Nanobody design against HypA from Legionella pneumophila

The starting design was a nanobody (VHH) set against a helix and a strand of its target, the hydrogenase maturation factor HypA. All structures here were modelled, and every verdict on binding is a prediction drawn from those models, not a measurement.

Target sequence: MHELWLCKRIVEIIKQQATGNKCRKVKKIVLEIGQLVAVDKHALNFSFKVITQGTIAQNAELSIVEIPGEAICNSCQQIVPMKQYYDECLVCGNHSLTLTKGEELKVKSMVVE

Starting design: EVQLVESGGGVVQPGGSLRLSCAASGFTVSTYILYWYRQAAGIERELIASILVSGTEVYVKSVKGRFTISRDNSENTMYLQMNSLRAEDTGLYYCATRNPTQPPSLGNLHWGQGTLVTVSS

In silico complex, binder last:
């Protein structure tokens, strides 16, 4: 499940923050999730609350930025939107697209105090 | 040997912008954890931003939305873009780095020499 993997990434990142510092409260976490990535946002929010309980990220705001799908058409070389796998190029109708954006699944940033 | 050289400090008016650079040698910037610290007169150095090996950016609340940390692997350089500068941002700015295979302690950080930022009001 993408939700569990992403929550494990958040815990790892929190551990990297502990460089000699006093306890730093995590206030906000920003995720980048590509439009073509299948993530249940409700399940993600629930898993986040569970996995962060008792940590410095407990009660942190979780913000999700969706990255629109974008591809280069292999036929006409135009940059076109791609909202789902196997979309056709809206310029020339060809189905051979090379995806360039829309598969992100990462922690973009955090705010600490 | 790990070396860091800061540049880009200077005098700026409140509301202005500066871009700091931290040129690295002896390691690849994408493989280490990178930090910016700030030290005002008479105060201990404080962490203000970091960029992790994953590319995750971490900010303290006082700079969030005004400062942006980044790195450029082709130039082996870290940057700090500082916008909407305030008088309280005045101080010495240090870049620092840590090999992520070492324990996360201050003794495992490598430091630059610092670059002075003065926000005149």
């Amino acid at each position: 499940m993408h939700e569990l993997w992403l929550c494990k990434r958040i815990v790892e990142i929190i551990k990297q923050q502990a460089t000699g510092n006093k306890c730093r409260k995590v206030k906000k976490i920003v995720l980048e999730i590509g439009q073509l990535v299948a993530v249940d946002k409700h399940a993600l929010n629930f898993s986040f609350k569970v996995i962060t309980q008792g940590t410095i990220a407990q009660n942190a705001e979780l913000s999700i930025v969706e990255i629109p799908g974008e591809a280069i058409c292999n036929s006409c070389q135009q940059i076109v939107p791609m909202k789902q796998y196997y979309d056709e190029c809206l310029v020339c109708g060809n189905h051979s697209l090379t995806l360039t954006k829309g598969e992100e699944l990462k922690v973009k940033s955090m705010v600490v105090e | 040997e790990v070396q860091l050289v800061e540049s880009g400090g200077g005098v700026v008016q409140p509301g202005g912008s500066l871009r700091l650079s931290c040129a690295a040698s002896g390691f690849t910037v994408s493989t280490y954890i990178l930090y910016w610290y700030r030290q005002a007169a008479g105060i201990e150095r404080e962490l203000i931003a970091s960029i992790l090996v994953s590319g995750t950016e971490v900010y303290v609340k006082s700079v969030k939305g005004r400062f942006t940390i980044s790195r450029d692997n082709s130039e082996n350089t870290m940057y700090l873009q500082m916008n909407s500068l305030r008088a309280e941002d005045t101080g010495l700015y240090y870049c620092a780095t840590r090999n992520p295979t070492q324990p996360p302690s201050l003794g495992n950080l490598h430091w630059g020499q610092g670059t002075l930022v003065t926000v005149s009001s």

Residues are numbered sequentially along each chain, not by an antibody scheme. In the binder's CDR2, Glu57 and Tyr59 paired backbone to backbone with target Lys108, Met110 and Val112, and Glu57 formed a salt bridge with Lys108. Binder Leu52 and Thr56 rested on target Ile13, while framework Lys61 and Lys64 met target Val112 and Val111, respectively. Binder Tyr35 (CDR1), Arg98 and Pro104 (both CDR3) reached the target between Gln16 and Gly20.

1. The first design changed three CDR3 residues: arginine 98 to asparagine, proline 104 to serine and serine 105 to tyrosine. Arg98 had hydrogen-bonded to target Gln16 and Pro104 to target Gly20, which Ser105 grazed. Predicted affinity fell sharply. The binder could not be placed reliably, leaving no contacts to explain the loss or single out a mutation.

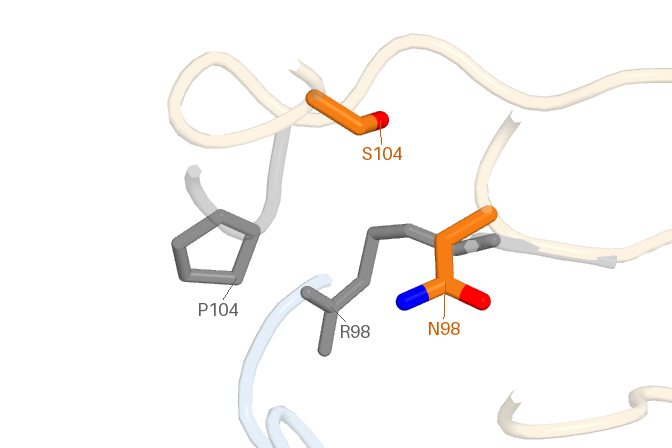
Proline 104 to serine and arginine 98 to asparagine, with the old binder overlaid on the new pose, old side chains gray, new ones orange, and no target residue (blue elsewhere) close enough to draw. The close-ups each come from a single predicted structure, whose polar contacts are dashed; some don't hold up in repeat predictions, and the text doesn't count them.

2. Proline 104 to tyrosine replaced a residue that lay against target Ala18 and Thr19 and shared a backbone hydrogen bond with Gly20. The design came out about level with the start in the prediction. Tyr104 rested on Thr19 and Gly20 without that bond, perhaps an even trade.

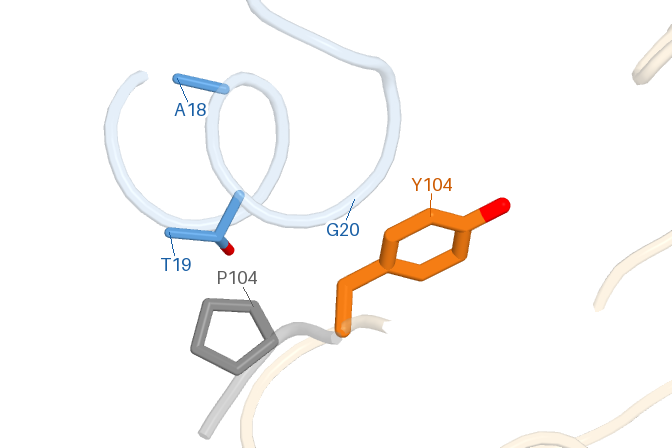
Proline 104 to tyrosine, with target Ala18, Thr19 and Gly20.

3. Valine 53 to tyrosine altered a CDR2 position with no lasting target contact. The design was expected to be a weaker binder, though with some doubt. Tyr53 only brushed target Arg9, Glu12 and Gln16, and among several shifts elsewhere binder Glu57 lost its salt bridge. The bulky ring may have nudged CDR2.

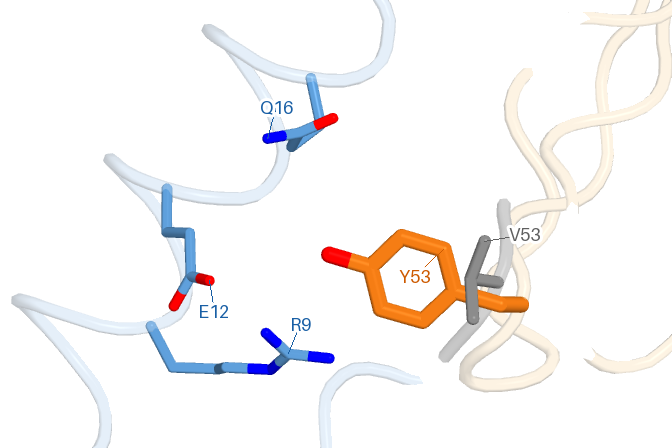
Valine 53 to tyrosine, with target Arg9, Glu12 and Gln16.

4. Asparagine 99 to arginine changed a CDR3 residue that made no consistent contact. Predicted affinity hardly moved. Arg99 found no partner either, so its charge presumably added little.

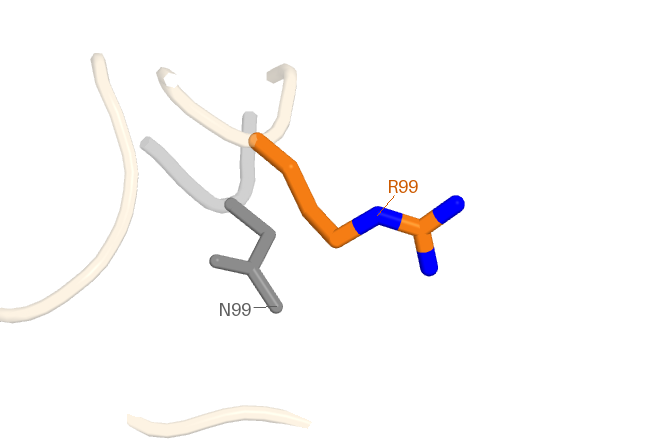
Asparagine 99 to arginine, with no target residue close enough to draw.

5. This design combined tyrosine 35 to arginine, tyrosine 59 to leucine and arginine 98 to tyrosine. Tyr35 had hydrogen-bonded to target Thr19, Tyr59 to Met110 and Val112, and Arg98 to Gln16. The prediction was essentially unchanged. Arg35 bonded to the target backbone at Gln16, Gln17 and Thr19, Leu59 kept the strand pairing, and Tyr98 lay on Thr19. Binder Pro104 lost its bond to target Gly20, so gains and losses may have cancelled.

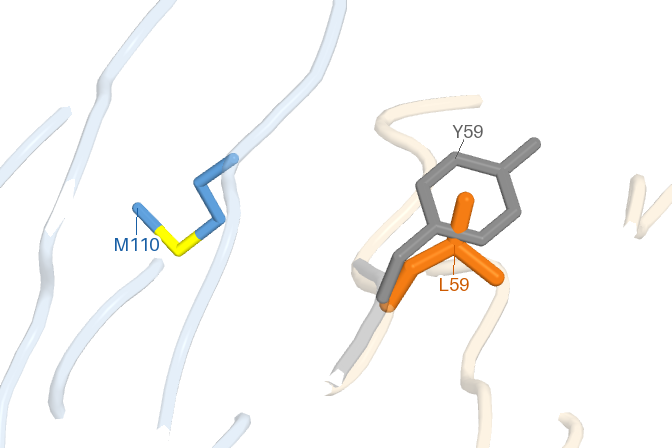
Tyrosine 59 to leucine, with target Met110.

6. Tyrosine 59 to lysine put a charge on the residue paired with target Met110 and Val112. It was predicted to destabilize the complex. The backbone bonds survived, but binder Glu57 lost its salt bridge and binder Lys64 came near target Lys28. Extra positive charge probably suited this lysine-bearing surface poorly.

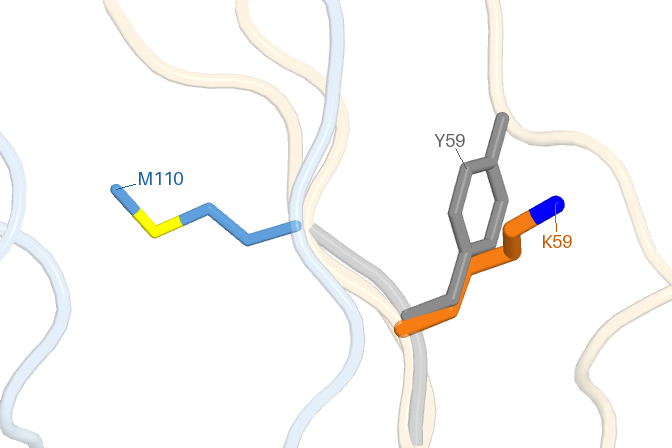
Tyrosine 59 to lysine, with target Met110.

7. Valine 53 to threonine added a hydroxyl where valine had no steady partner. It was expected neither to help nor to hurt. Thr53, similar in size, only grazed target Gln16, apparently too lightly to matter.

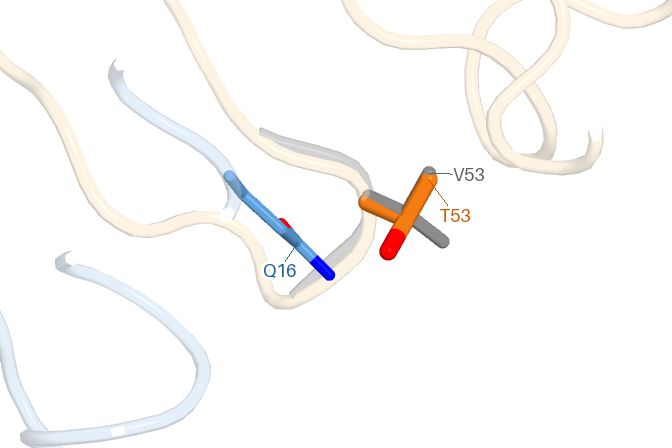
Valine 53 to threonine, with target Gln16.

8. Serine 105 to tyrosine enlarged a residue that skimmed target Gly20. Predicted affinity stayed about the same. Tyr105 settled on Gly20 and binder Leu106 on target Thr19, but these contacts seemingly contributed little. This mutation alone therefore did not reproduce the loss in design 1.

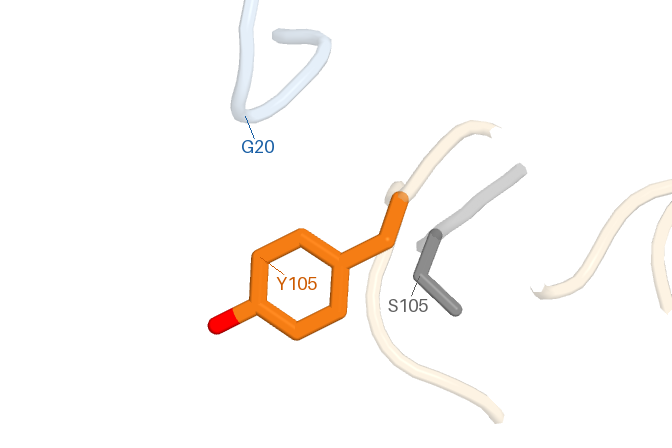
Serine 105 to tyrosine, with target Gly20.

9. Serine 54 to glycine removed a CDR2 side chain in faint contact with target Arg9 and Ile13. The design came out ahead in the prediction and replaced the start as the running best. Gly54 only brushed Arg9, so contacts did not explain the gain. Glycine allows unusual backbone angles and may have relaxed the loop.

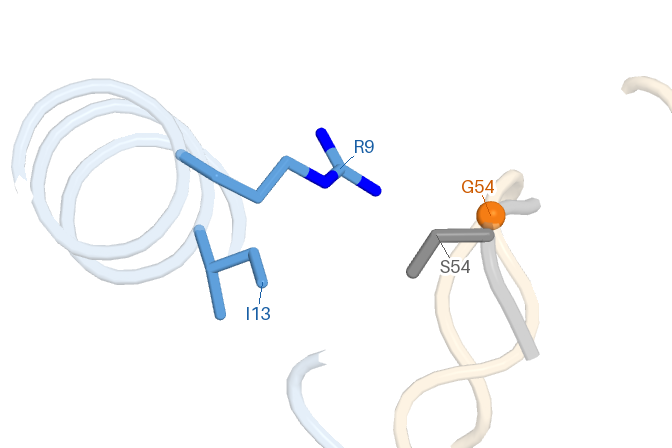
Serine 54 to glycine, with target Arg9 and Ile13.

10. With Gly54 carried forward, serine 50 to histidine changed a CDR2 residue lacking any regular target contact. The design fell far behind in the prediction, and no reliable binding arrangement emerged. One possibility is that the ring did not fit where the small serine had sat.

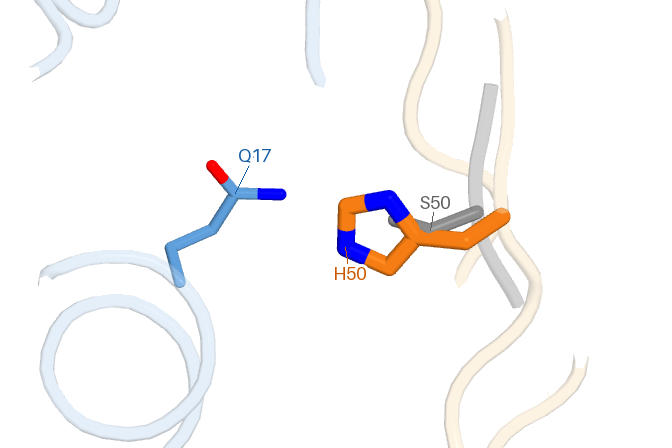
Serine 50 to histidine, with target Gln17.

11. Glutamate 57 to threonine, valine 58 to isoleucine and leucine 106 to glutamate came together. On the target, Glu57 had bridged to Lys108, Val58 had lain against Gln17, Met110 and Val112, and Leu106 against Gly20. Predicted affinity fell. Thr57 kept the backbone pairing, Ile58 kept valine's partners, and Glu106 scarcely reached Gly20. The lost salt bridge was a plausible cause, though no mutation was isolated.

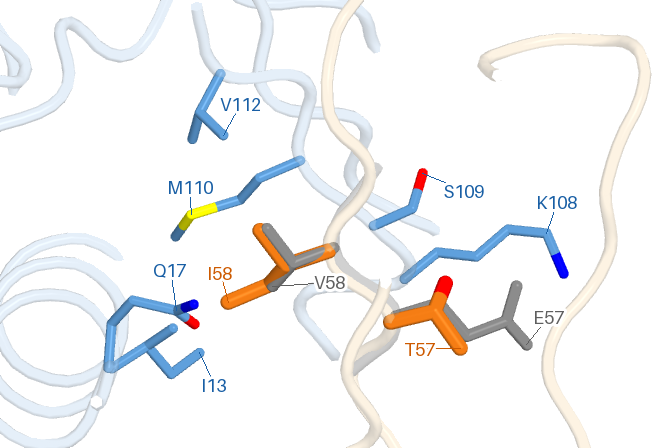
Valine 58 to isoleucine and glutamate 57 to threonine, with target Ile13, Gln17, Lys108, Ser109, Met110 and Val112.

12. Valine 53 to threonine was repeated beside Gly54, where valine lightly touched target Gln16. The design roughly tied with the running best in the prediction. Thr53 now hydrogen-bonded to Gln16, but such bonds may merely have replaced bonds to water.

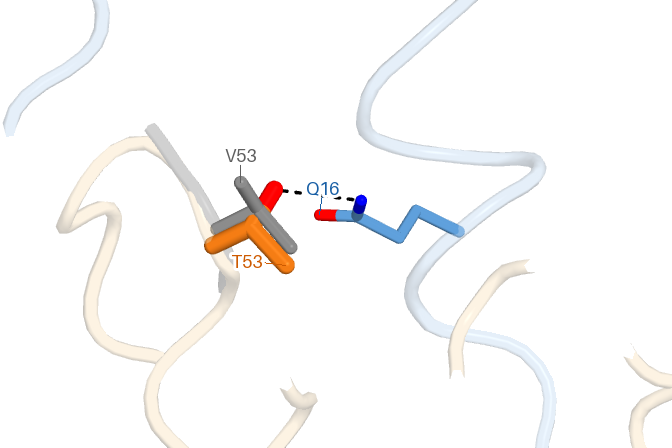
Valine 53 to threonine, with target Gln16.

13. The next design joined valine 58 to isoleucine, arginine 98 to serine and proline 104 to tyrosine. Val58 had contacted target Gln17, Met110 and Val112, Arg98 the backbone of Gln16, and Pro104 Ala18 and Gly20. Expected to be a stronger binder, it became the running best. Ile58 kept the same partners, Ser98 had no lasting contact, and Tyr104 covered target Gly20 and Asn21. Fuller packing may have helped, but credit could not be assigned: Tyr104 alone had been neutral, and Ile58 had also appeared in a losing design.

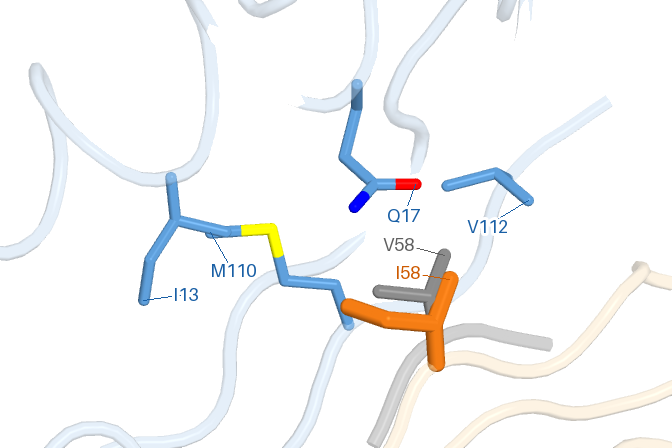
Valine 58 to isoleucine, with target Ile13, Gln17, Met110 and Val112.

14. On that background, asparagine 99 to proline altered a residue still without a steady target partner. The mutation was predicted to stabilize the complex and was kept. Pro99 made no lasting contact itself, but binder Tyr104 gained packing against target Gln16 and a hydrogen bond to Gln17. Unlike the arginine tried earlier, proline restricts the backbone, and it may have held CDR3 in a shape that seated the tyrosine better.

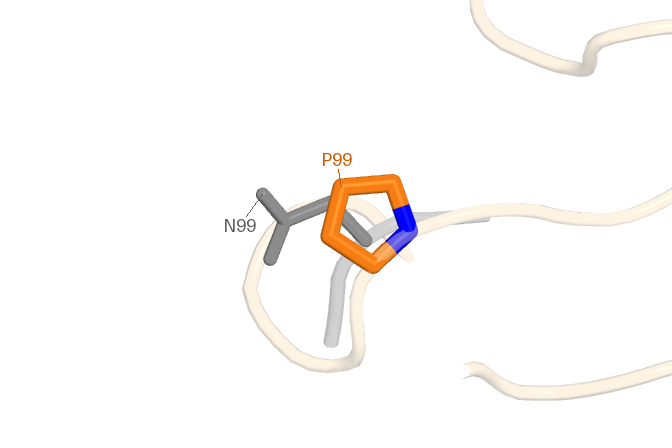
Asparagine 99 to proline, with no target residue close enough to draw.

15. Tyrosine 104 to leucine replaced a ring that spanned target Gln16, Gln17, Gly20 and Asn21 and hydrogen-bonded to Gln17. The mutation was expected to hurt and was not kept. Leu104 retained only Gly20 and Asn21, probably because it lacked tyrosine's reach and hydroxyl.

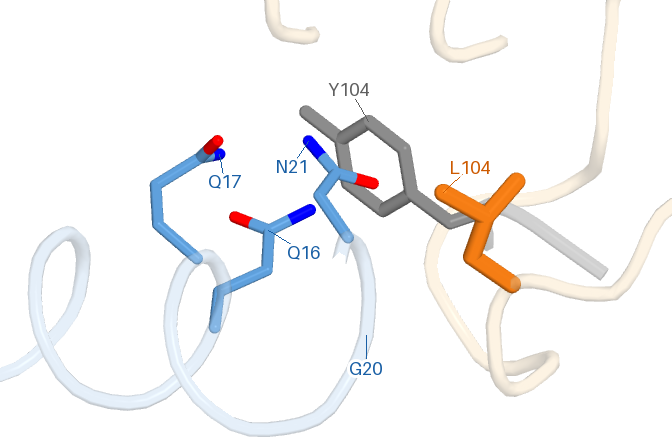
Tyrosine 104 to leucine, with target Gln16, Gln17, Gly20 and Asn21.

The overall best was design 14, which came out far ahead of the start in the prediction. It carried Gly54, Ile58, Ser98, Pro99 and Tyr104.

Final design: EVQLVESGGGVVQPGGSLRLSCAASGFTVSTYILYWYRQAAGIERELIASILVGGTEIYVKSVKGRFTISRDNSENTMYLQMNSLRAEDTGLYYCATSPPTQPYSLGNLHWGQGTLVTVSS

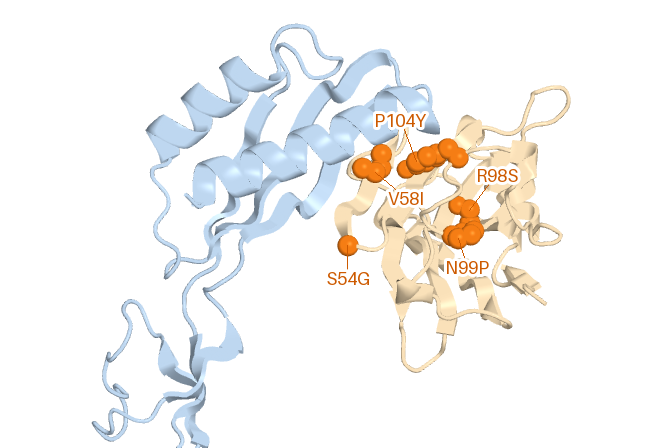
The whole final complex, with the target pale blue, the binder pale orange and the side chains that differ from the start as orange spheres.

Against HypA, the predictions favored a binder whose backbone at positions 57, 59 and 61 paired with the target strand from Lys108 to Val112. Around that pairing, they favored binder Leu52 and Thr56 against target Ile13, a branched hydrophobic residue at 58 against target Gln17, Met110 and Val112, and an acidic residue at 57 facing target Lys108. The designs seen to lose that salt bridge came out behind, or probably so. On the target helix, the preference was for tyrosine at binder position 104, reaching Gln16 and Gln17 once Pro99 was present. Gly54 and Pro99 helped with little or no contact of their own, possibly by shaping the loops.

The predictions disfavored histidine at binder position 50, lysine at 59, leucine in place of the seated Tyr104, and probably tyrosine at 53. Added contacts from Thr53 or Tyr105 brought no clear predicted benefit.